The target was the bacterial Stress-response A/B barrel domain-containing protein.

Target sequence: MFVHVVNFWLKKDLSEADRQKFVEGVKTLGNIESIKTFSVGPPAATDRPVIDRSYDFCELTVFDDAAGHDEYQVHPLHLKFIDDCKHLWEKVLIYDSESI

Starting nanobody, numbered sequentially along the chain: EVQLVESGGRLVRTGGSLRLSCAASGRTDSIFVVGWFRQAPGKEREVVAAINPASGAKWHADFVKGRFTISRDNAKNTVYLQMNSLKPEDTAVYYCAAFADGEGPQLFAYWGQGTQVTVSS

Modelled complex:
Amino acid sequence: MFVHVVNFWLKKDLSEADRQKFVEGVKTLGNIESIKTFSVGPPAATDRPVIDRSYDFCELTVFDDAAGHDEYQVHPLHLKFIDDCKHLWEKVLIYDSESI
Amino acid sequence: EVQLVESGGRLVRTGGSLRLSCAASGRTDSIFVVGWFRQAPGKEREVVAAINPASGAKWHADFVKGRFTISRDNAKNTVYLQMNSLKPEDTAVYYCAAFADGEGPQLFAYWGQGTQVTVSS
Repeated sequence: MFVHVVNFWLKKDLSEADRQKFVEGVKTLGNIESIKTFSVGPPAATDRPVIDRSYDFCELTVFDDAAGHDEYQVHPLHLKFIDDCKHLWEKVLIYDSESI
Repeated sequence: EVQLVESGGRLVRTGGSLRLSCAASGRTDSIFVVGWFRQAPGKEREVVAAINPASGAKWHADFVKGRFTISRDNAKNTVYLQMNSLKPEDTAVYYCAAFADGEGPQLFAYWGQGTQVTVSS
């Protein structure tokens, strides 16, 4: 199982329309067929010292294996999302893991 | 930094073949996807094909399936688009794009200047 986690920090002064453009854009990634599990959302209400709540959105994509992740990376929906939306965020942080 | 130079665009007849090249230089080890895009006058830019340079995974748009093939030569840091059975509707400026990691937590898209493909009837 391959797990791909992306945390986004959006630019601080985005208009409501640009913020919504990001949300609509990132949701389209869920249509990529190789994804077994898809989730995107803001930090949950949990608030403990070890919980990092500084990101604006966390995207989770789970694949059967690394080949599924490769299909995601070259997928036109993924390329379109980057092209349309990369100017809306100031920072991303990615954690990729494989089950043992 | 990544620099991309497209080449190979020219005038060809319907049914002809053409190979486009996208030569990458600079920090090429940071590239995780290279894609070919095209834009015809008055139309939106569209994805034609993409490849992951490391794994070799590929994707082709349905409108070119069976006619166009993306490939790479690791030794030359070059990605190719073989175009066969060309049609007048394939007339466009073709761009290659590289999607790459920057230093720190940043992601960049780099674009070539484009190469014109014209298919005459």

All structures and outcomes here were predicted from a modelled interface, not measured.

The first trial made two CDR2 replacements, Ala50Trp/Ala57Asn. Ala50 had rested against the target's Val74, and Ala57 against its Asp70. The modelled interface deteriorated sharply, and the starting nanobody remained the working design. The variant could not be placed reliably on the target. Tryptophan may have been too large for the space beside Val74, though neither replacement was tested alone.

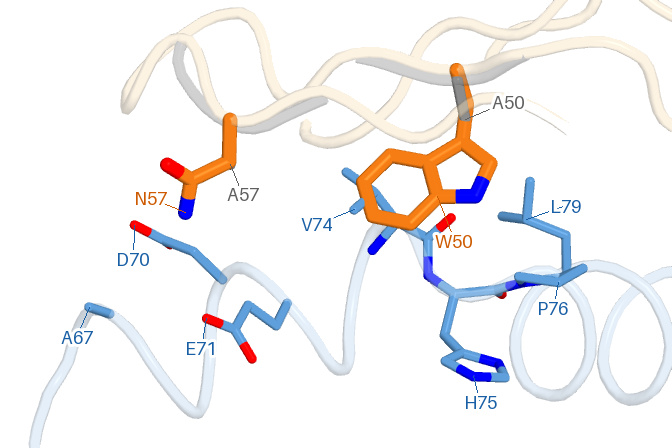
Ala50Trp/Ala57Asn laid onto the earlier design's pose, with old side chains gray, new ones orange and target residues, including Asp70 and Val74, blue. In every panel, a dashed line is a polar contact in that particular model; only those that persist from model to model count as bonds in the text.

Pro105Tyr changed a CDR3 residue that lay against target Lys91 and shared a backbone hydrogen bond with target Val92. The modelled interface improved, and the replacement was kept. Tyrosine preserved both interactions and also reached target Leu93, suggesting that a longer side chain could cover hydrophobic surface that proline left exposed.

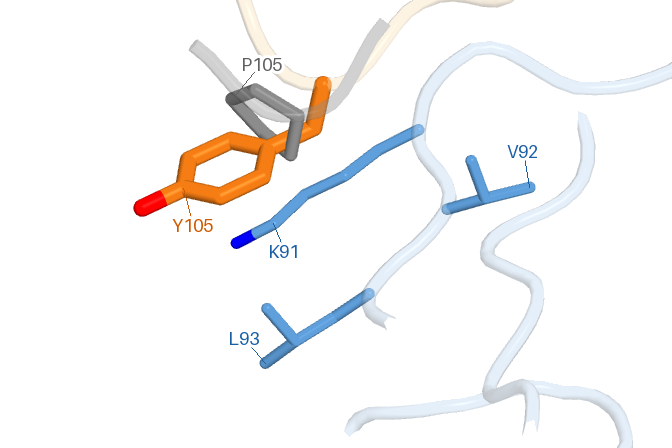
Pro105Tyr beside target Lys91, Val92 and Leu93.

Asp29Ser, in CDR1, replaced a residue with no lasting target contact. The modelled interface was essentially unchanged, so Asp29 stayed. Serine did not engage the target either, which probably explained why losing the charge mattered little.

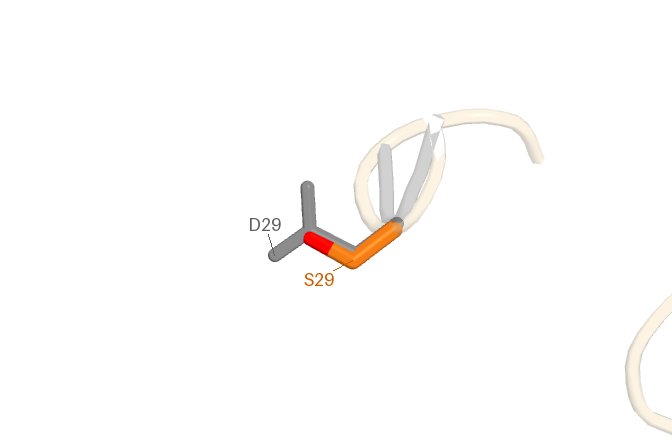
Asp29Ser, with no target residue near enough to be drawn.

Next came Ala57Thr/Leu107Ile. Ala57 had touched target Asp70, while Leu107 in CDR3 had leaned on target Trp89 and Val92. The pair improved the modelled interface and joined the working design. Thr57 hydrogen-bonded to Asp70, as now did the binder's Asn52 and Ser55, while Ile107 retained the Val92 contact. Donors around the acidic side chain plausibly helped, but either replacement could have carried the gain.

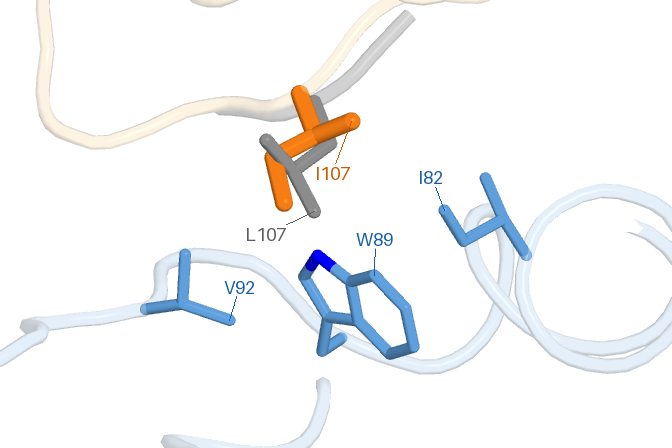
Leu107Ile near target Ile82, Trp89 and Val92.

Ala50Leu/Phe99Met altered the alanine beside target Val74 and a CDR3 ring that sat on target Leu79 and Ile82. A large deterioration of the modelled interface followed, and both were discarded. No dependable binding arrangement emerged. Crowding at position 50 was again a possible cause, as was the loss of the flat aromatic surface at 99.

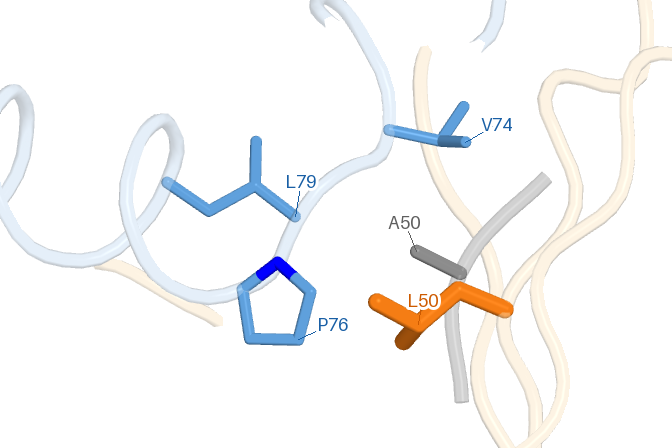
Ala50Leu with target Val74, Pro76 and Leu79.

Val33Asp/Ile51Trp replaced a CDR1 valine nestled among target Gln73, Val74 and Leu79, and a CDR2 isoleucine that only grazed Val74. The modelled interface deteriorated severely, and the working design stood. Asp33 made only faint contacts, and binder residues 52, 55 and 57 lost their hydrogen bonds to target Asp70. A charge in a largely hydrophobic patch was probably costly, although the tryptophan may have contributed.

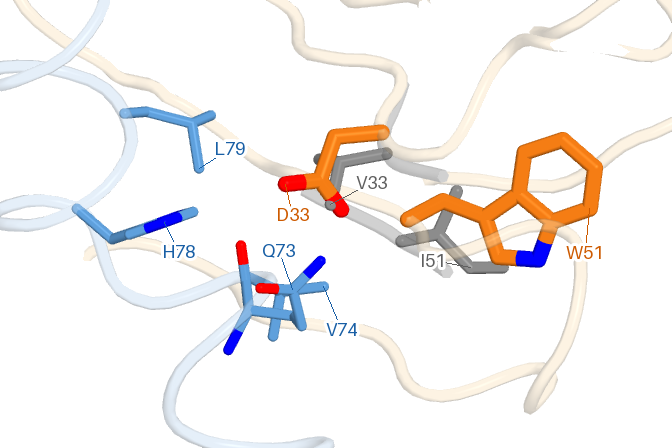
Val33Asp/Ile51Trp with target Gln73, Val74, His78 and Leu79.

Tyr105Met exchanged the ring lying across target Lys91 and Leu93 for a flexible chain. The modelled interface held steady, and tyrosine was retained. Methionine touched the same residues and kept the backbone bond to target Val92, so reach seemed to matter more than aromaticity.

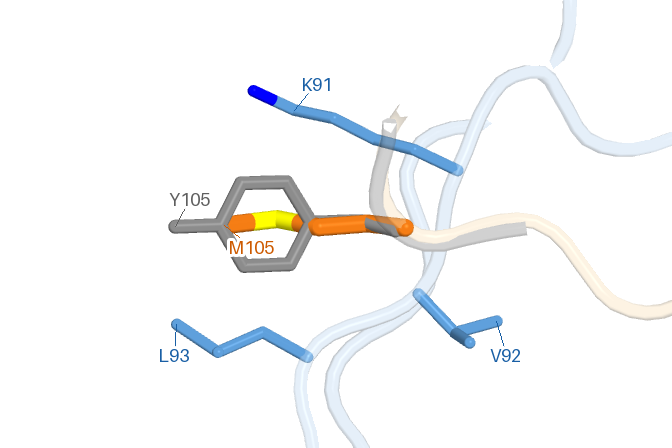
Tyr105Met alongside target Lys91, Val92 and Leu93.

Val33Lys changed only the valine that met target Gln73, Val74 and Leu79. The modelled interface deteriorated greatly, and valine stayed. The variant had no trustworthy pose to inspect, but the result suggested that a long, charged side chain suited this snug, mostly nonpolar site poorly.

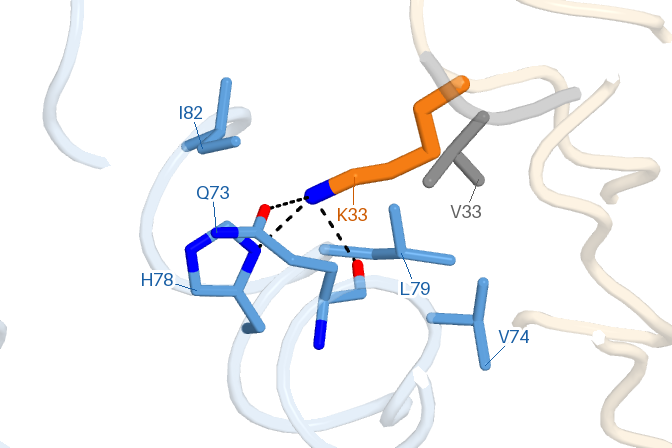
Val33Lys amid target Gln73, Val74, His78, Leu79 and Ile82.

Ala109Val enlarged a CDR3 residue that only brushed target Lys86 in the working design. This improved the modelled interface and was carried forward. Valine settled against Lys86, probably using the lysine's hydrocarbon stretch as a packing surface. The gain came despite losses elsewhere: binder Phe37 left target Leu79, binder Arg45 lost its salt bridge to target Asp83, and binder Asn52 its hydrogen bond to target Asp70.

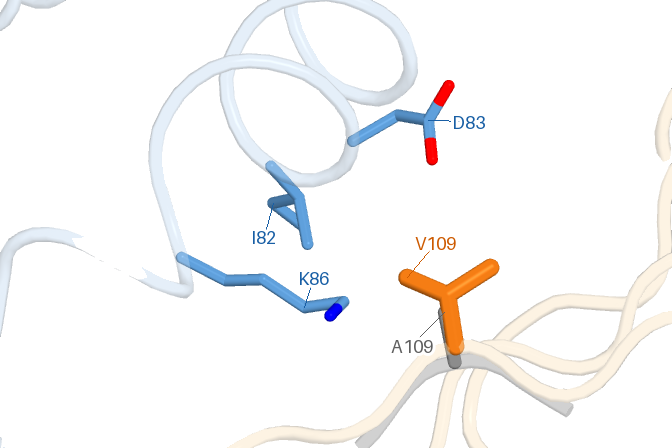
Ala109Val near target Ile82, Asp83 and Lys86.

Thr57Ile/Phe99Trp removed the hydroxyl bonded to target Asp70 and enlarged the ring on target Leu79 and Ile82. The modelled interface deteriorated, so neither was adopted. Ile57 touched target Asp70 and Glu71 without a hydrogen bond, while Trp99 kept the old contacts and bonded to the backbone of Leu79. The larger ring may have fitted less comfortably, but this trial could not separate the two effects.

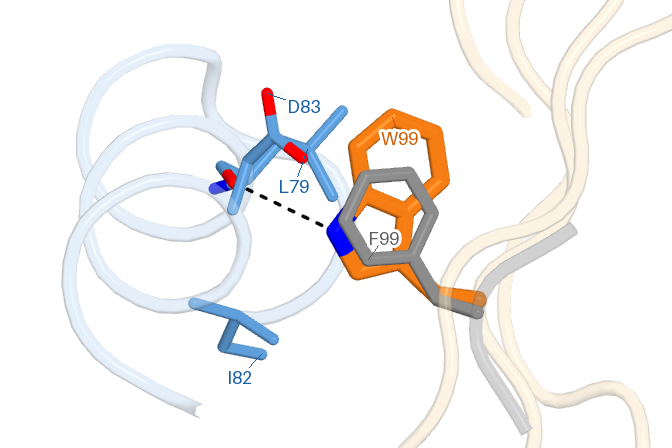
Phe99Trp facing target Leu79, Ile82 and Asp83.

Ile107Phe put a ring where isoleucine then touched target Trp89 and Val92. It made the modelled interface deteriorate and was dropped. Yet phenylalanine additionally reached target Ile82 and Ile94, and binder Gln106 gained hydrogen bonds to Trp89. The contacts did not explain the result.

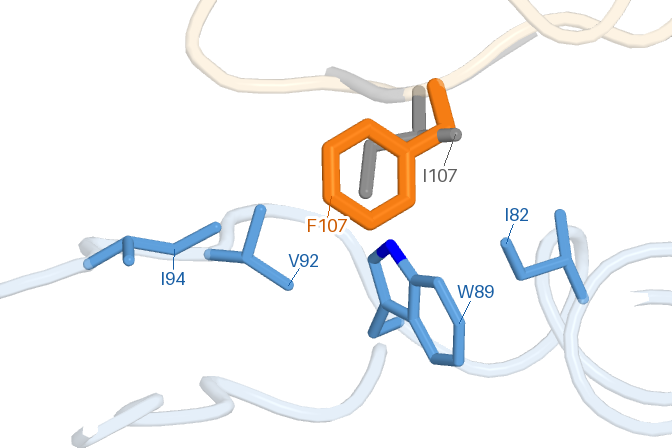
Ile107Phe among target Ile82, Trp89, Val92 and Ile94.

In Ile51Asp/Thr57Trp, the outgoing isoleucine had skimmed target Val74 and the threonine had bonded to target Asp70. The modelled interface deteriorated markedly, leaving the working design as it was. Asp51 remained peripheral, and Trp57 spread over target Ala67, Asp70, Glu71 and Val74, but neither it nor binder Ser55 hydrogen-bonded to Asp70. Either bulk at 57 or charge at 51, a position that usually supports the loop from within, could have disturbed CDR2.

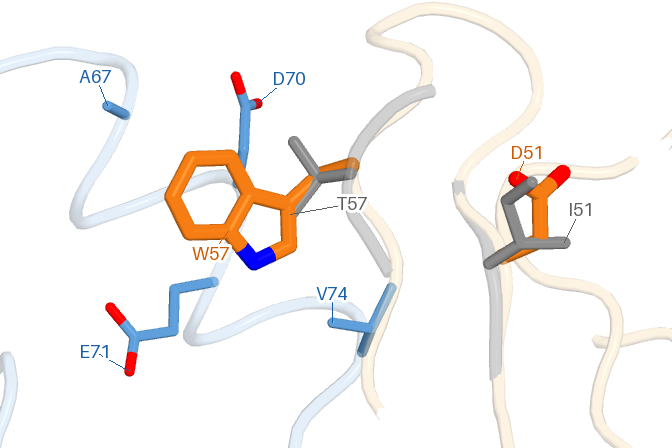
Ile51Asp/Thr57Trp with target Ala67, Asp70, Glu71 and Val74.

Ala50Val/Thr57Ile modestly enlarged the residue against target Val74 and removed the hydroxyl bonded to target Asp70. With this pair the modelled interface deteriorated, and it was set aside. Val50 reached target Leu79 too, but binder Val33 lost contact with Val74, and the bonds from binder positions 55 and 57 to Asp70 disappeared. Even valine at 50 may have nudged its neighbours off the helix.

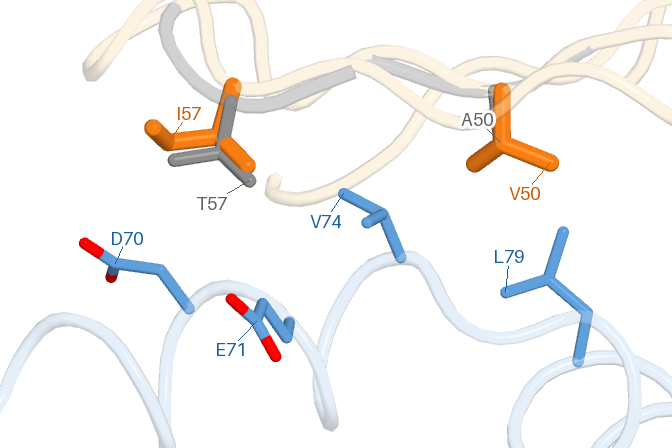
Ala50Val/Thr57Ile with target Asp70, Glu71, Val74 and Leu79.

Asn52Val/Phe108Glu replaced two loosely engaged residues, Asn52 near target Asp70 and Val74, and Phe108 near target Lys86. The modelled interface improved, and both entered the working design. Val52 fitted against Asp70 and Val74, Glu108 formed a salt bridge with Lys86, and binder Thr57 gained contact with target Glu71. Closer packing, charge pairing or both could have been responsible.

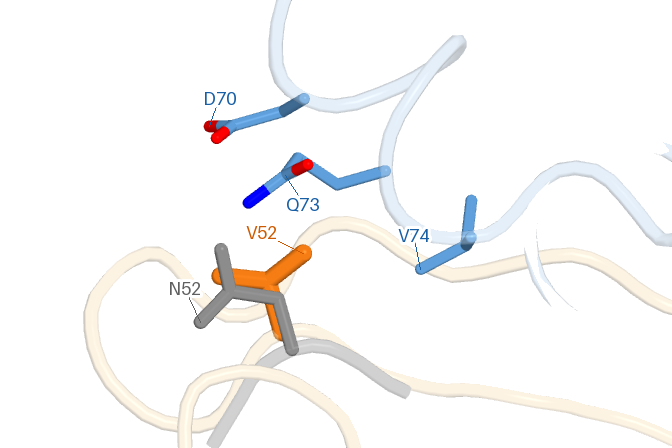
Asn52Val beside target Asp70, Gln73 and Val74.

Thr57Ile/Lys58Ala changed the threonine that bonded to target Asp70 and touched Glu71, along with a lysine that scarcely met target Val74. The modelled interface stayed about level, and the pair was not kept. Ile57 lay against target Ala67, Asp70 and Glu71, perhaps offsetting the lost bond. This tolerance hinted that Phe99Trp and Ala50Val had driven the earlier setbacks involving Thr57Ile, although the surrounding design had since changed.

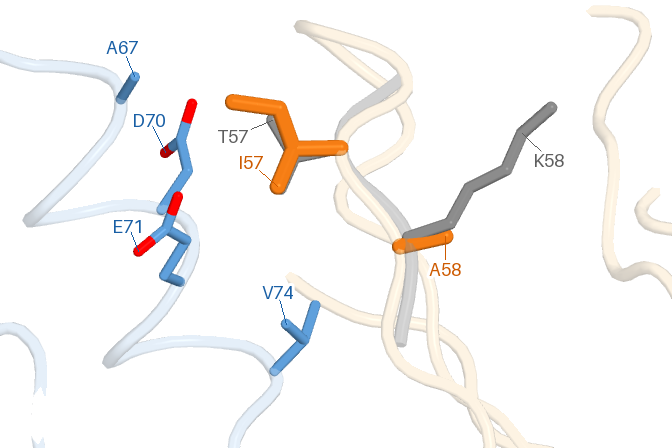
Thr57Ile/Lys58Ala with target Ala67, Asp70, Glu71 and Val74.

Thr57His replaced that same partner of target Asp70 and Glu71 on its own. There was no appreciable change in the modelled interface, and threonine remained. Histidine touched both residues without the hydrogen bond, again suggesting that this bond was dispensable.

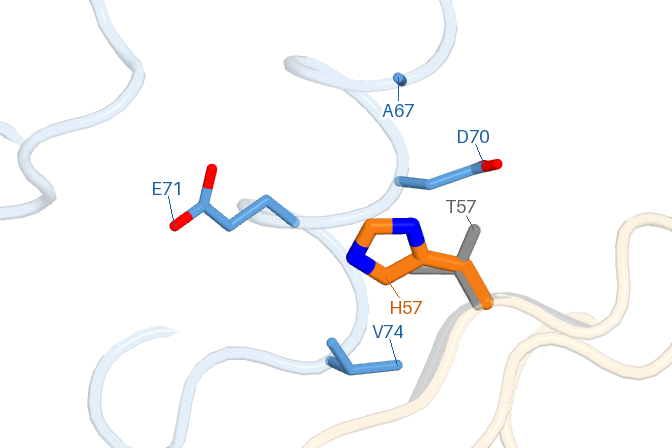
Thr57His near target Ala67, Asp70, Glu71 and Val74.

The best design overall carried Asn52Val/Ala57Thr/Pro105Tyr/Leu107Ile/Phe108Glu/Ala109Val. Its interface was modelled with confidence and was greatly improved over the start.

Final sequence: EVQLVESGGRLVRTGGSLRLSCAASGRTDSIFVVGWFRQAPGKEREVVAAIVPASGTKWHADFVKGRFTISRDNAKNTVYLQMNSLKPEDTAVYYCAAFADGEGYQIEVYWGQGTQVTVSS

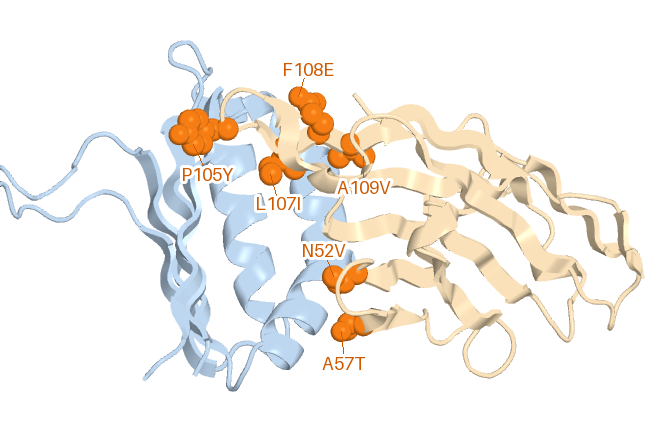
The whole final complex, with the target pale blue, the binder pale orange and side chains that differ from the start as orange spheres.

The predictions favored a binder that covered the target's helical patch of Val74, Pro76, Leu79 and Ile82 with closely sized hydrophobic residues: small Ala50, compact Val33, Val47 and Val52, and aromatic Phe32, Trp59 and Phe99. Binder Ser55 and Thr57 offered hydroxyls to target Asp70, though position 57 also accepted isoleucine or histidine.

Along the target's strand, they favored a backbone bond to Val92 from a residue 105 long enough to reach Leu93, such as tyrosine or methionine, and isoleucine over phenylalanine at binder position 107. Target Lys86 was best met by valine at 109 and an acidic side chain at 108, the latter tested only alongside Val52.

The predictions argued against charge at binder position 33 and, on the evidence of paired replacements only, against enlarging Ala50 or replacing Ile51 or Phe99. Added bulk was often unfavorable even when it touched more of the target.